Engineer: The target is arsenate reductase from Gammaproteobacteria: MITLYGIPNCDTVKRARQRLDAGNIQYRFHDFRRDGLEPALAQHWLQQLGADTVLNRRGTSWRALPDADKTDLDTARASALIVAHPSIVKRPVFDRDGALRVGFAKGEEDAVLAWLKG

The starting nanobody, numbered sequentially along its chain: QVQLVESGGGLVQAGGSLRLSCAASGRSVSSDNMAWFRQAPGKEREFVAAVLRNGRLGYADSVKGRFTISRDNAKNTVFLQMNSLKPEDTAVYYCAAENLYYYSDDEEETYYWGQGTQVTVSS

Predicted structure:
């Protein structure tokens, strides 16, 4: 089972969905702005991928957080931050039977699709 | 077409104040997360302040307590009130609108940028 996590209005997420559909790759879409992210899921992502991979530190949602919230993060604090502010997470996130991959950058699209099939 | 035009820069003595304006067209400032960045010569562009769609504000530590970002939706304009200016605040200041509909790890693709306005703070 493949789950694609993202925000439906995001062009990168739309592009990913179009490519998966064109490749006949079956997946479930999870809109994490509408439906959020469960605390256990956020913690799992952080443990498997690390905060640097999961967090979108370039966006205003991250930059607008108080500096005290952003320093010396451990997994529990980072998980709580993600639950409170899902927009600080990079997107899309692909889950292929528990294996995780982040992003769908223009230079990585074919590699991501190959990974999803494999 | 998103267009952001900054104004209000200039030369000011240390301790002085300036108010920067960013007039937006092609998008509503109430629909976007809006930000100010700055770039000093030979340095990377750095975050200064943001006002989010939901009204939440963010500031870099170096400007907290001295700068205030605000938004006037009727004028489709974002402001940066800069008080107690220091020589290290000297930079080109850029207005930015975050594209909430497009994600990239590349900062240039994350934001729509204005052309910048020069702020020079003399000692």
């Amino acid at each position: 089972m493949i789950t694609l996590y993202g925000i439906p209005n995001c062009d990168t997420v739309k592009r990913a969905r179009q490519r998966l559909d064109a490749g006949n790759i079956q997946y479930r879409f999870h809109d994490f702005r509408r439906d959020g992210l469960e605390p256990a899921l956020a913690q799992h992502w952080l443990q498997q991928l690390g905060a640097d991979t999961v967090l979108n530190r370039r966006g205003t949602s991250w930059r607008a957080l108080p500096d005290a919230d952003k320093t010396d993060l451990d997994t529990a604090r980072a998980s709580a931050l993600i639950v409170a502010h899902p927009s600080i997470v990079k997107r899309p996130v692909f889950d292929r039977d528990g294996a995780l991959r982040v992003g769908f950058a223009k230079g990585e699209e074919d590699a991501v699709l190959a990974w999803l099939k494999g | 077409q998103v267009q952001l035009v900054e104004s209000g820069g200039g030369l000011v003595q240390a301790g002085g104040s300036l108010r920067l304006s960013c007039a937006a067209s092609g998008r509503s400032v109430s629909s976007d997360n809006m930000a100010w960045f700055r770039q000093a010569p030979g340095k990377e562009r750095e975050f200064v302040a943001a006002v989010l769609r939901n009204g939440r504000l963010g500031y870099a530590d170096s400007v907290k307590g001295r700068f205030t970002i605000s938004r006037d939706n009727a004028k489709n304009t974002v402001f940066l009130q800069m008080n107690s200016l220091k020589p290290e605040d000297t930079a080109v200041y850029y207005c930015a609108a975050e594209n909430l509909y497009y994600y990239s790890d590349d900062e240039e693709e994350t934001y729509y940028w204005g052309q910048g306005t020069q702020v020079t703070v003399s000692s």

Analyst: The structures are computed, and every effect on binding is a prediction from the modelled interface, not a measurement.

Engineer: The nanobody's Asn33, in CDR1, rests against and hydrogen-bonds to target Thr60. What does N33T do?

Analyst: It is predicted to be harmful, and no reliable pose emerges. Threonine is also polar, but its short, branched side chain may fit poorly here.

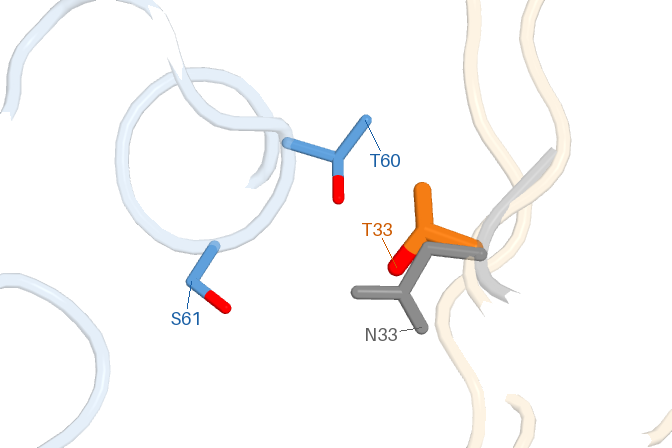
N33T overlaid on the earlier pose near Thr60 and Ser61, with the old side chain gray, the new one orange and target residues blue. These views use one predicted model apiece and draw its polar contacts as dashes; a bond that most other predictions lack is treated as absent in the text.

Engineer: Gly58 in CDR2 only grazes target Arg63 and Ala64. What about G58D?

Analyst: Predicted binding is sharply reduced, with no dependable pose. There may be little room for a side chain, or the backbone may need glycine's flexibility.

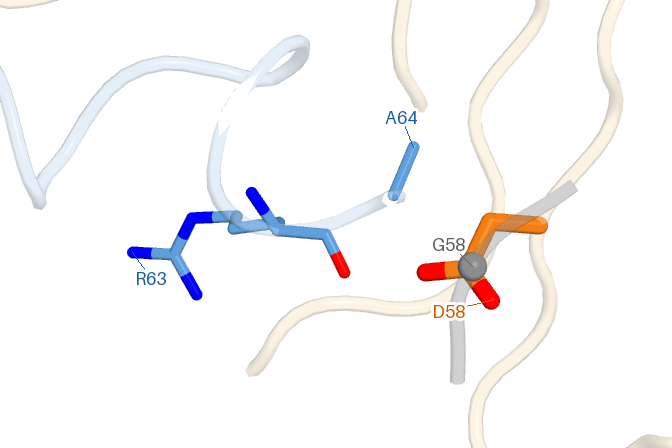
G58D beside target Arg63 and Ala64.

Engineer: Tyr102 in CDR3 lies against target Asp11. And Y102S?

Analyst: It is predicted to be harmless. Serine makes no lasting contact, so the ring probably contributes little. We keep the starting design.

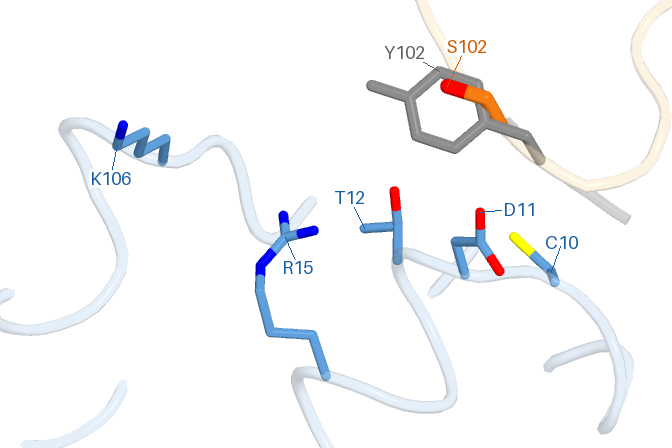
Y102S near target Asp11, Thr12 and Lys106.

Engineer: Arg53 in CDR2 sits near the like-charged target Arg33, while Leu100 in CDR3 has no steady partner. How do R53W and L100D fare together?

Analyst: This mutant scores above the start and becomes the working design. The pose shifts: Trp53 leans on target Arg33, while Asp100 meets Cys10 and its backbone hydrogen-bonds to Thr12. The nanobody's Tyr101 and Tyr103 lose backbone bonds. Replacing repulsion with aromatic packing plausibly helps, but neither mutation can be credited alone.

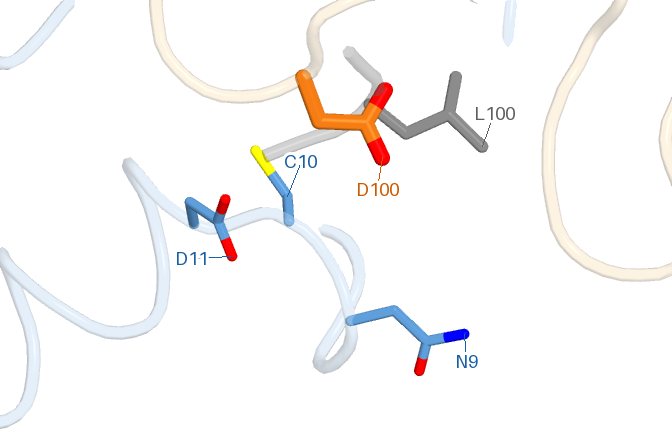
L100D near target Asn9, Cys10 and Asp11, with the old binder overlaid on the new pose.

Engineer: Asn33 still contacts target Thr60. What happens with N33D?

Analyst: Predicted binding is improved, so we carry it forward. Asp33 stays against Thr60 and hydrogen-bonds to target Ser61, while Trp53 gains a bond to target Ser87. Aspartate keeps asparagine's shape, unlike threonine, and its carboxylate likely suits the serine hydroxyl.

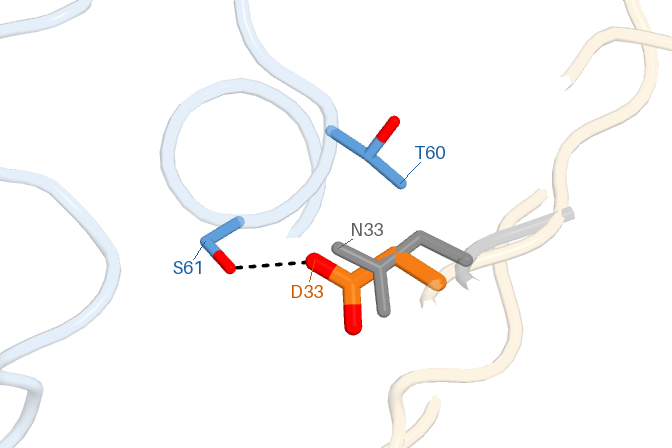
N33D beside target Thr60 and Ser61.

Engineer: Asp100 now touches target Cys10, Asp11 and Thr12, and the backbone of Ser104 in CDR3 bonds to target Arg58. What about D100R with S104M?

Analyst: Predicted binding is essentially unchanged, and we keep neither. Arg100 makes a backbone bond with target Asp11, and Met104 settles against Lys90, Val102 and Gly103. These gains may simply offset the lost contacts.

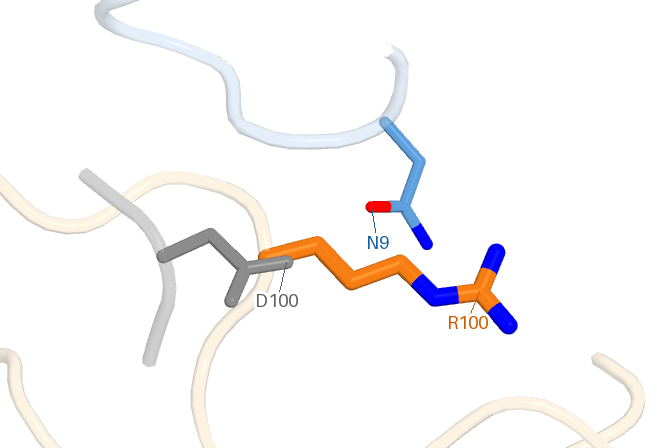
D100R near target Asn9, with the old binder overlaid on the new pose.

Engineer: Arg56 in CDR2 bonds to the backbone of target Ser61 and rests on His85. Suppose R56L is paired with D100H, at that same Cys10 to Thr12 patch?

Analyst: The mutant scores below the working design. Leu56 hardly reaches target His85, and His100 retains only Cys10. Lost hydrogen bonds at either position could be responsible.

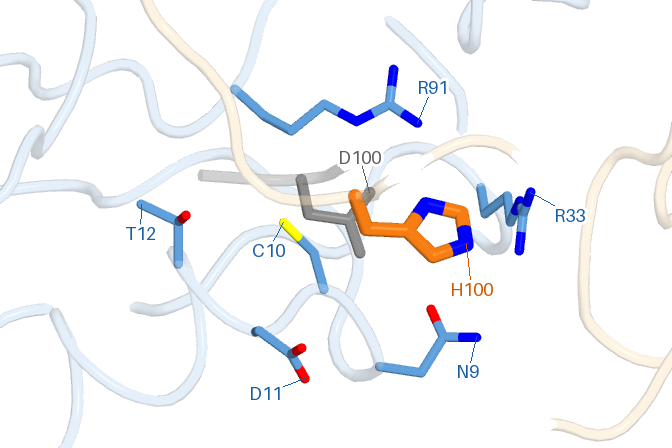
D100H near target Cys10, Asp11, Thr12 and Arg91.

Engineer: Asp33 holds target Thr60 and Ser61, and Tyr112 in CDR3 brushes target Asp11. How about D33T plus Y112M?

Analyst: The pair is predicted to be very harmful, leaving no trustworthy pose. That echoes the earlier threonine at 33, though Y112M may contribute.

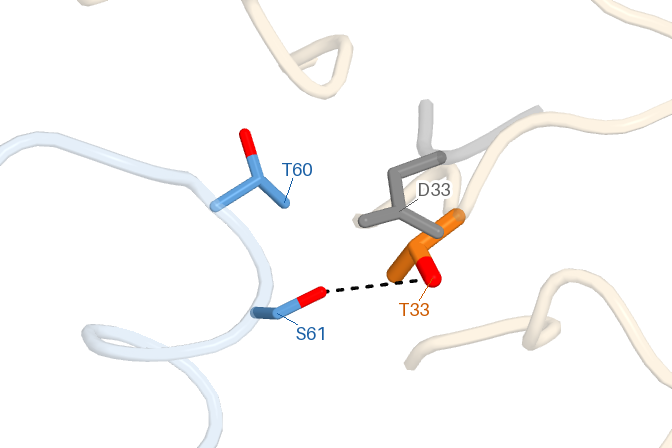
D33T beside target Thr60 and Ser61.

Engineer: Tyr111 in CDR3 hydrogen-bonds to target Arg63 and the backbone of Arg58 and Thr60. What does Y111E do?

Analyst: It reduces predicted binding. Glu111 bonds only to target Thr60, and the nanobody's Leu52 loses its packing on Thr60, Ser61 and Ala64. Despite the nearby arginines, tyrosine's reach and ring seem more useful than a negative charge.

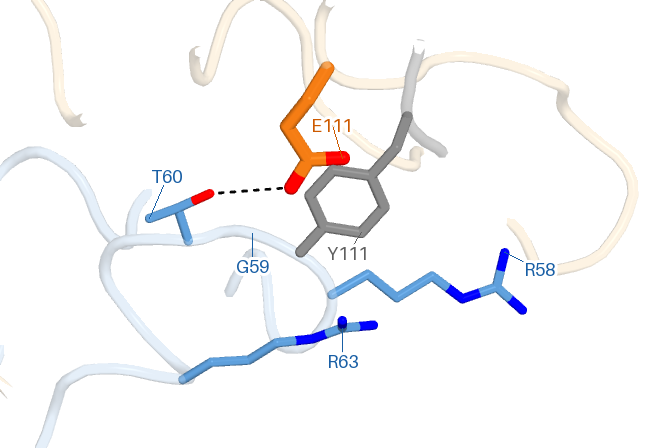
Y111E among target Arg58, Gly59, Thr60 and Arg63.

Engineer: Gly58 skims target Ala64, and Thr110 in CDR3 lies against target Arg58. What about G58M with T110D?

Analyst: That scores far below the working design. Met58 meets target Ala64 and Leu65, and Asp110 forms a salt bridge with Arg58, yet the nanobody's Leu52 leaves Ala64. Given G58D, I suspect the loss of glycine, but the mutations aren't separated.

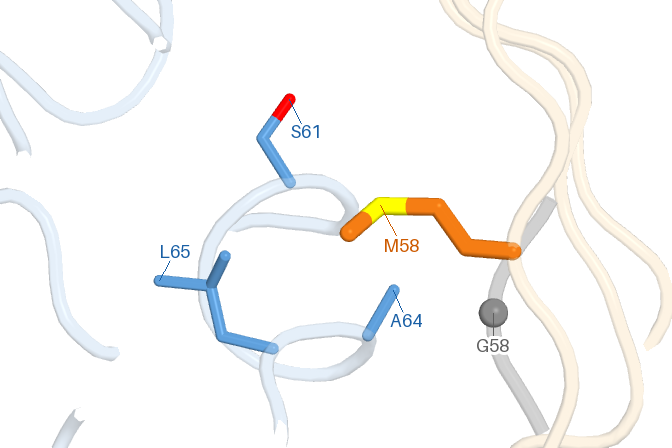
G58M near target Ser61, Ala64 and Leu65.

Engineer: The backbone of Ser31 in CDR1 bonds to target Arg33. What if S31T comes with T110F, again facing target Arg58?

Analyst: Together they are predicted to be helpful, and both enter the working design. Thr31 only grazes target Arg33, while Phe110 covers Arg58 and Gly59. A flat ring suits an arginine and the exposed backbone of a glycine, which may explain the gain, though S31T could share in it.

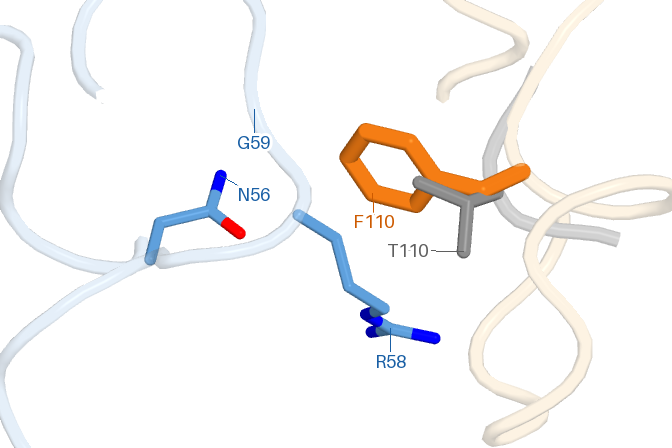
T110F near target Asn56, Arg58 and Gly59.

Engineer: Gly58 and CDR3's Asp105 make glancing contact with target Ala64 and Arg58, respectively. And G58Y with D105T?

Analyst: Predicted binding is greatly reduced. Thr105 remains peripheral, while Tyr58 sits on target Ala64 and the nanobody's Leu52 loses Ser61 and Ala64. The ring may be crowding Leu52 out, although D105T could matter too.

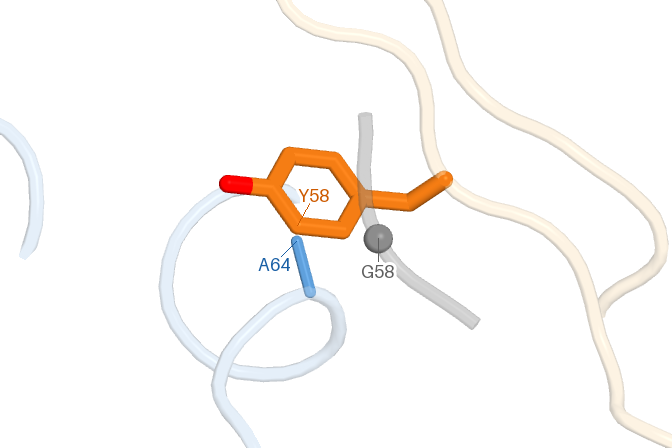
G58Y beside target Ala64.

Engineer: Asp100 now has a salt bridge to target Arg91 as well as its Cys10 to Thr12 contacts. How does D100Y fare with G58N, next to target Ala64?

Analyst: Far below the working design, with no credible predicted pose. Tyrosine cannot form that salt bridge, but replacing glycine might be enough by itself.

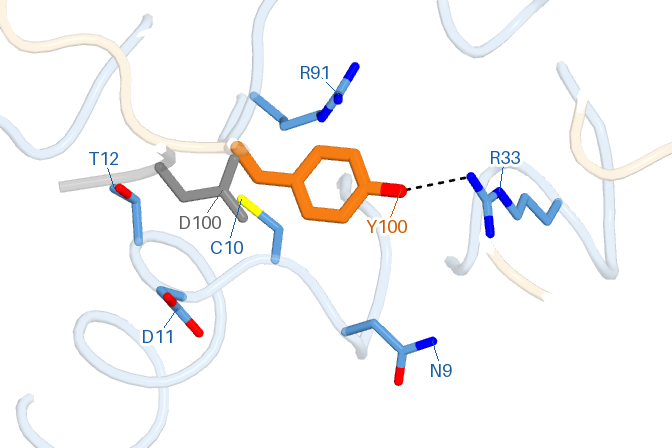
D100Y near target Cys10, Asp11, Thr12 and Arg91.

Engineer: Phe110 spans target Arg58 and Gly59. What about F110L alone?

Analyst: It is predicted to be harmful. Leu110 keeps target Arg58 but misses Gly59, and the nanobody's Glu98 stops packing against Thr60. This suggests the ring's broad face matters beyond mere hydrophobicity.

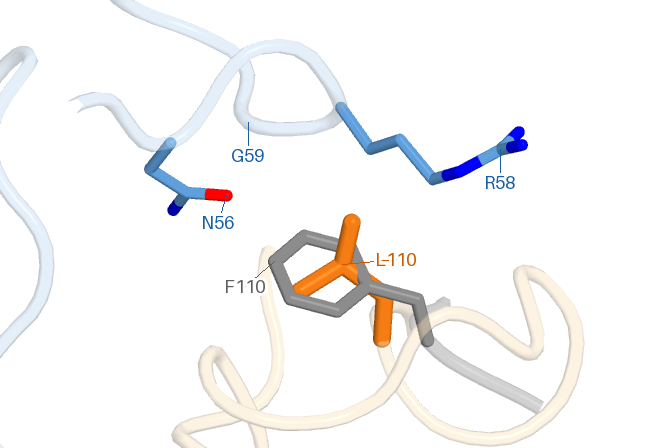
F110L near target Asn56, Arg58 and Gly59.

Engineer: Leu57 in CDR2 brushes target Ala64, and Tyr101 in CDR3 rests on target Lys106. What do L57P and Y101L do?

Analyst: They leave predicted binding about unchanged, and the working design stays. Pro57 has no steady contact, Leu101 grazes target Thr12, and the nanobody's Tyr102 picks up Lys90. Both positions appear tolerant.

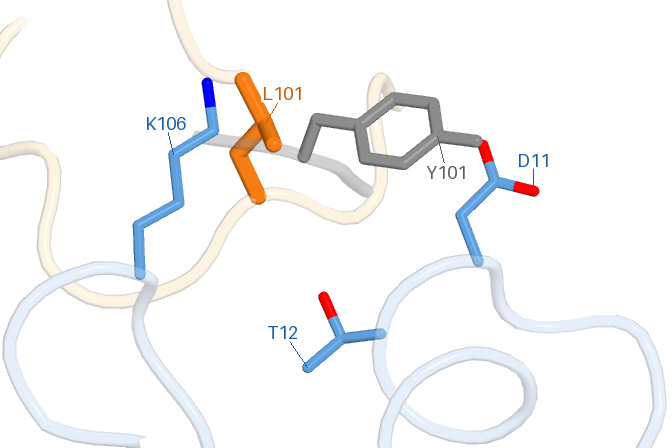
Y101L near target Asp11, Thr12 and Lys106.

Engineer: Take G58Y, beside target Ala64, with Y111D, where tyrosine bonds to target Arg58, Thr60 and Arg63. What follows?

Analyst: A large reduction in predicted binding. The pose shifts, Tyr58 reaches target Pro66 and His85, and Asp111 bonds only to Thr60. The nanobody's Asp33 and Leu52 both lose their packing on Thr60. Either mutation could be unsettling that central contact.

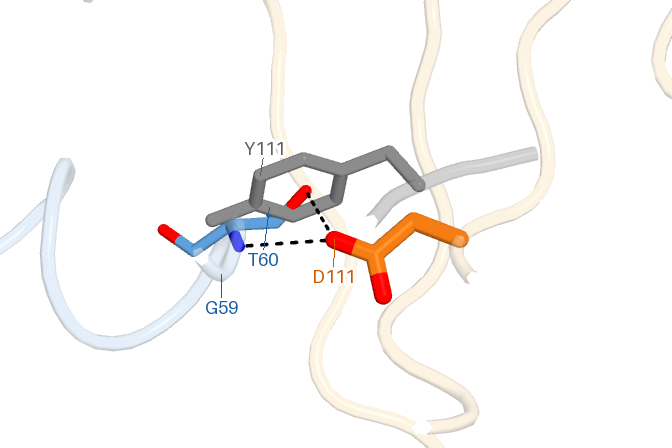
Y111D near target Gly59 and Thr60, with the old binder overlaid on the new pose.

Engineer: Ala50 in CDR2 lightly touches target Thr60 and Ala64, and Tyr103 in CDR3 skirts target Thr12 and Phe104 to Lys106. What about A50S with Y103F?

Analyst: The mutant scores far below the working design. Ser50 keeps the same faint contacts, and Phe103 grazes target Lys90. The nanobody's Glu98 loses packing on Thr60, while its Asp105 gains a salt bridge to Arg58. These contacts don't explain so large a drop.

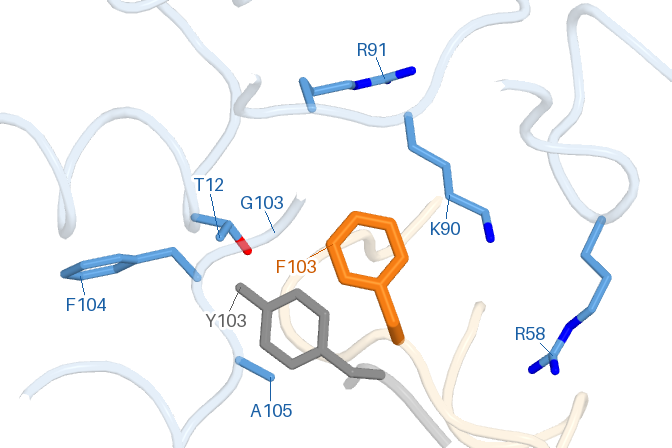
Y103F near target Thr12, Lys90 and Phe104.

Engineer: Which design comes out best overall?

Analyst: The one carrying S31T, N33D, R53W, L100D and T110F. It scores far above the start, with moderate confidence in its predicted interface: QVQLVESGGGLVQAGGSLRLSCAASGRSVSTDDMAWFRQAPGKEREFVAAVLWNGRLGYADSVKGRFTISRDNAKNTVFLQMNSLKPEDTAVYYCAAENDYYYSDDEEEFYYWGQGTQVTVSS

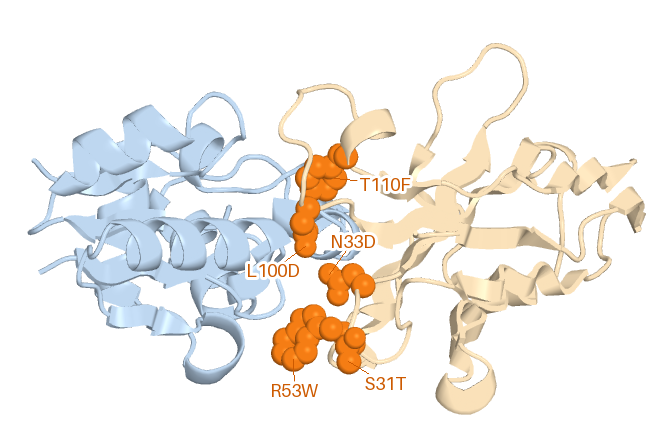
The final complex, with the target pale blue, the binder pale orange and side chains that differ from the start as orange spheres.

Engineer: So what does this target want from a binder?

Analyst: The predictions favor a close fit around the target's Arg58 to Ala64 stretch. On the nanobody, that means aspartate at 33 for Ser61, Leu52 and Glu98 against Thr60, an aromatic ring at 110 over Arg58 and Gly59, and tyrosine's hydrogen bonding at 111. Framework Phe37 and Phe47 pack on target Arg63, which also pairs with the binder's Glu107, though these positions were never varied. Trp53 against target Arg33 and Asp100 near Arg91 are favored as a pair, while binder positions 57, 101 and 102 look forgiving.

The predictions argue against threonine at 33, leucine at 110, acids at 111, and A50S combined with Y103F. Above all, they favor keeping the binder's Gly58: it hardly touches the target, yet every mutant replacing it scores far lower.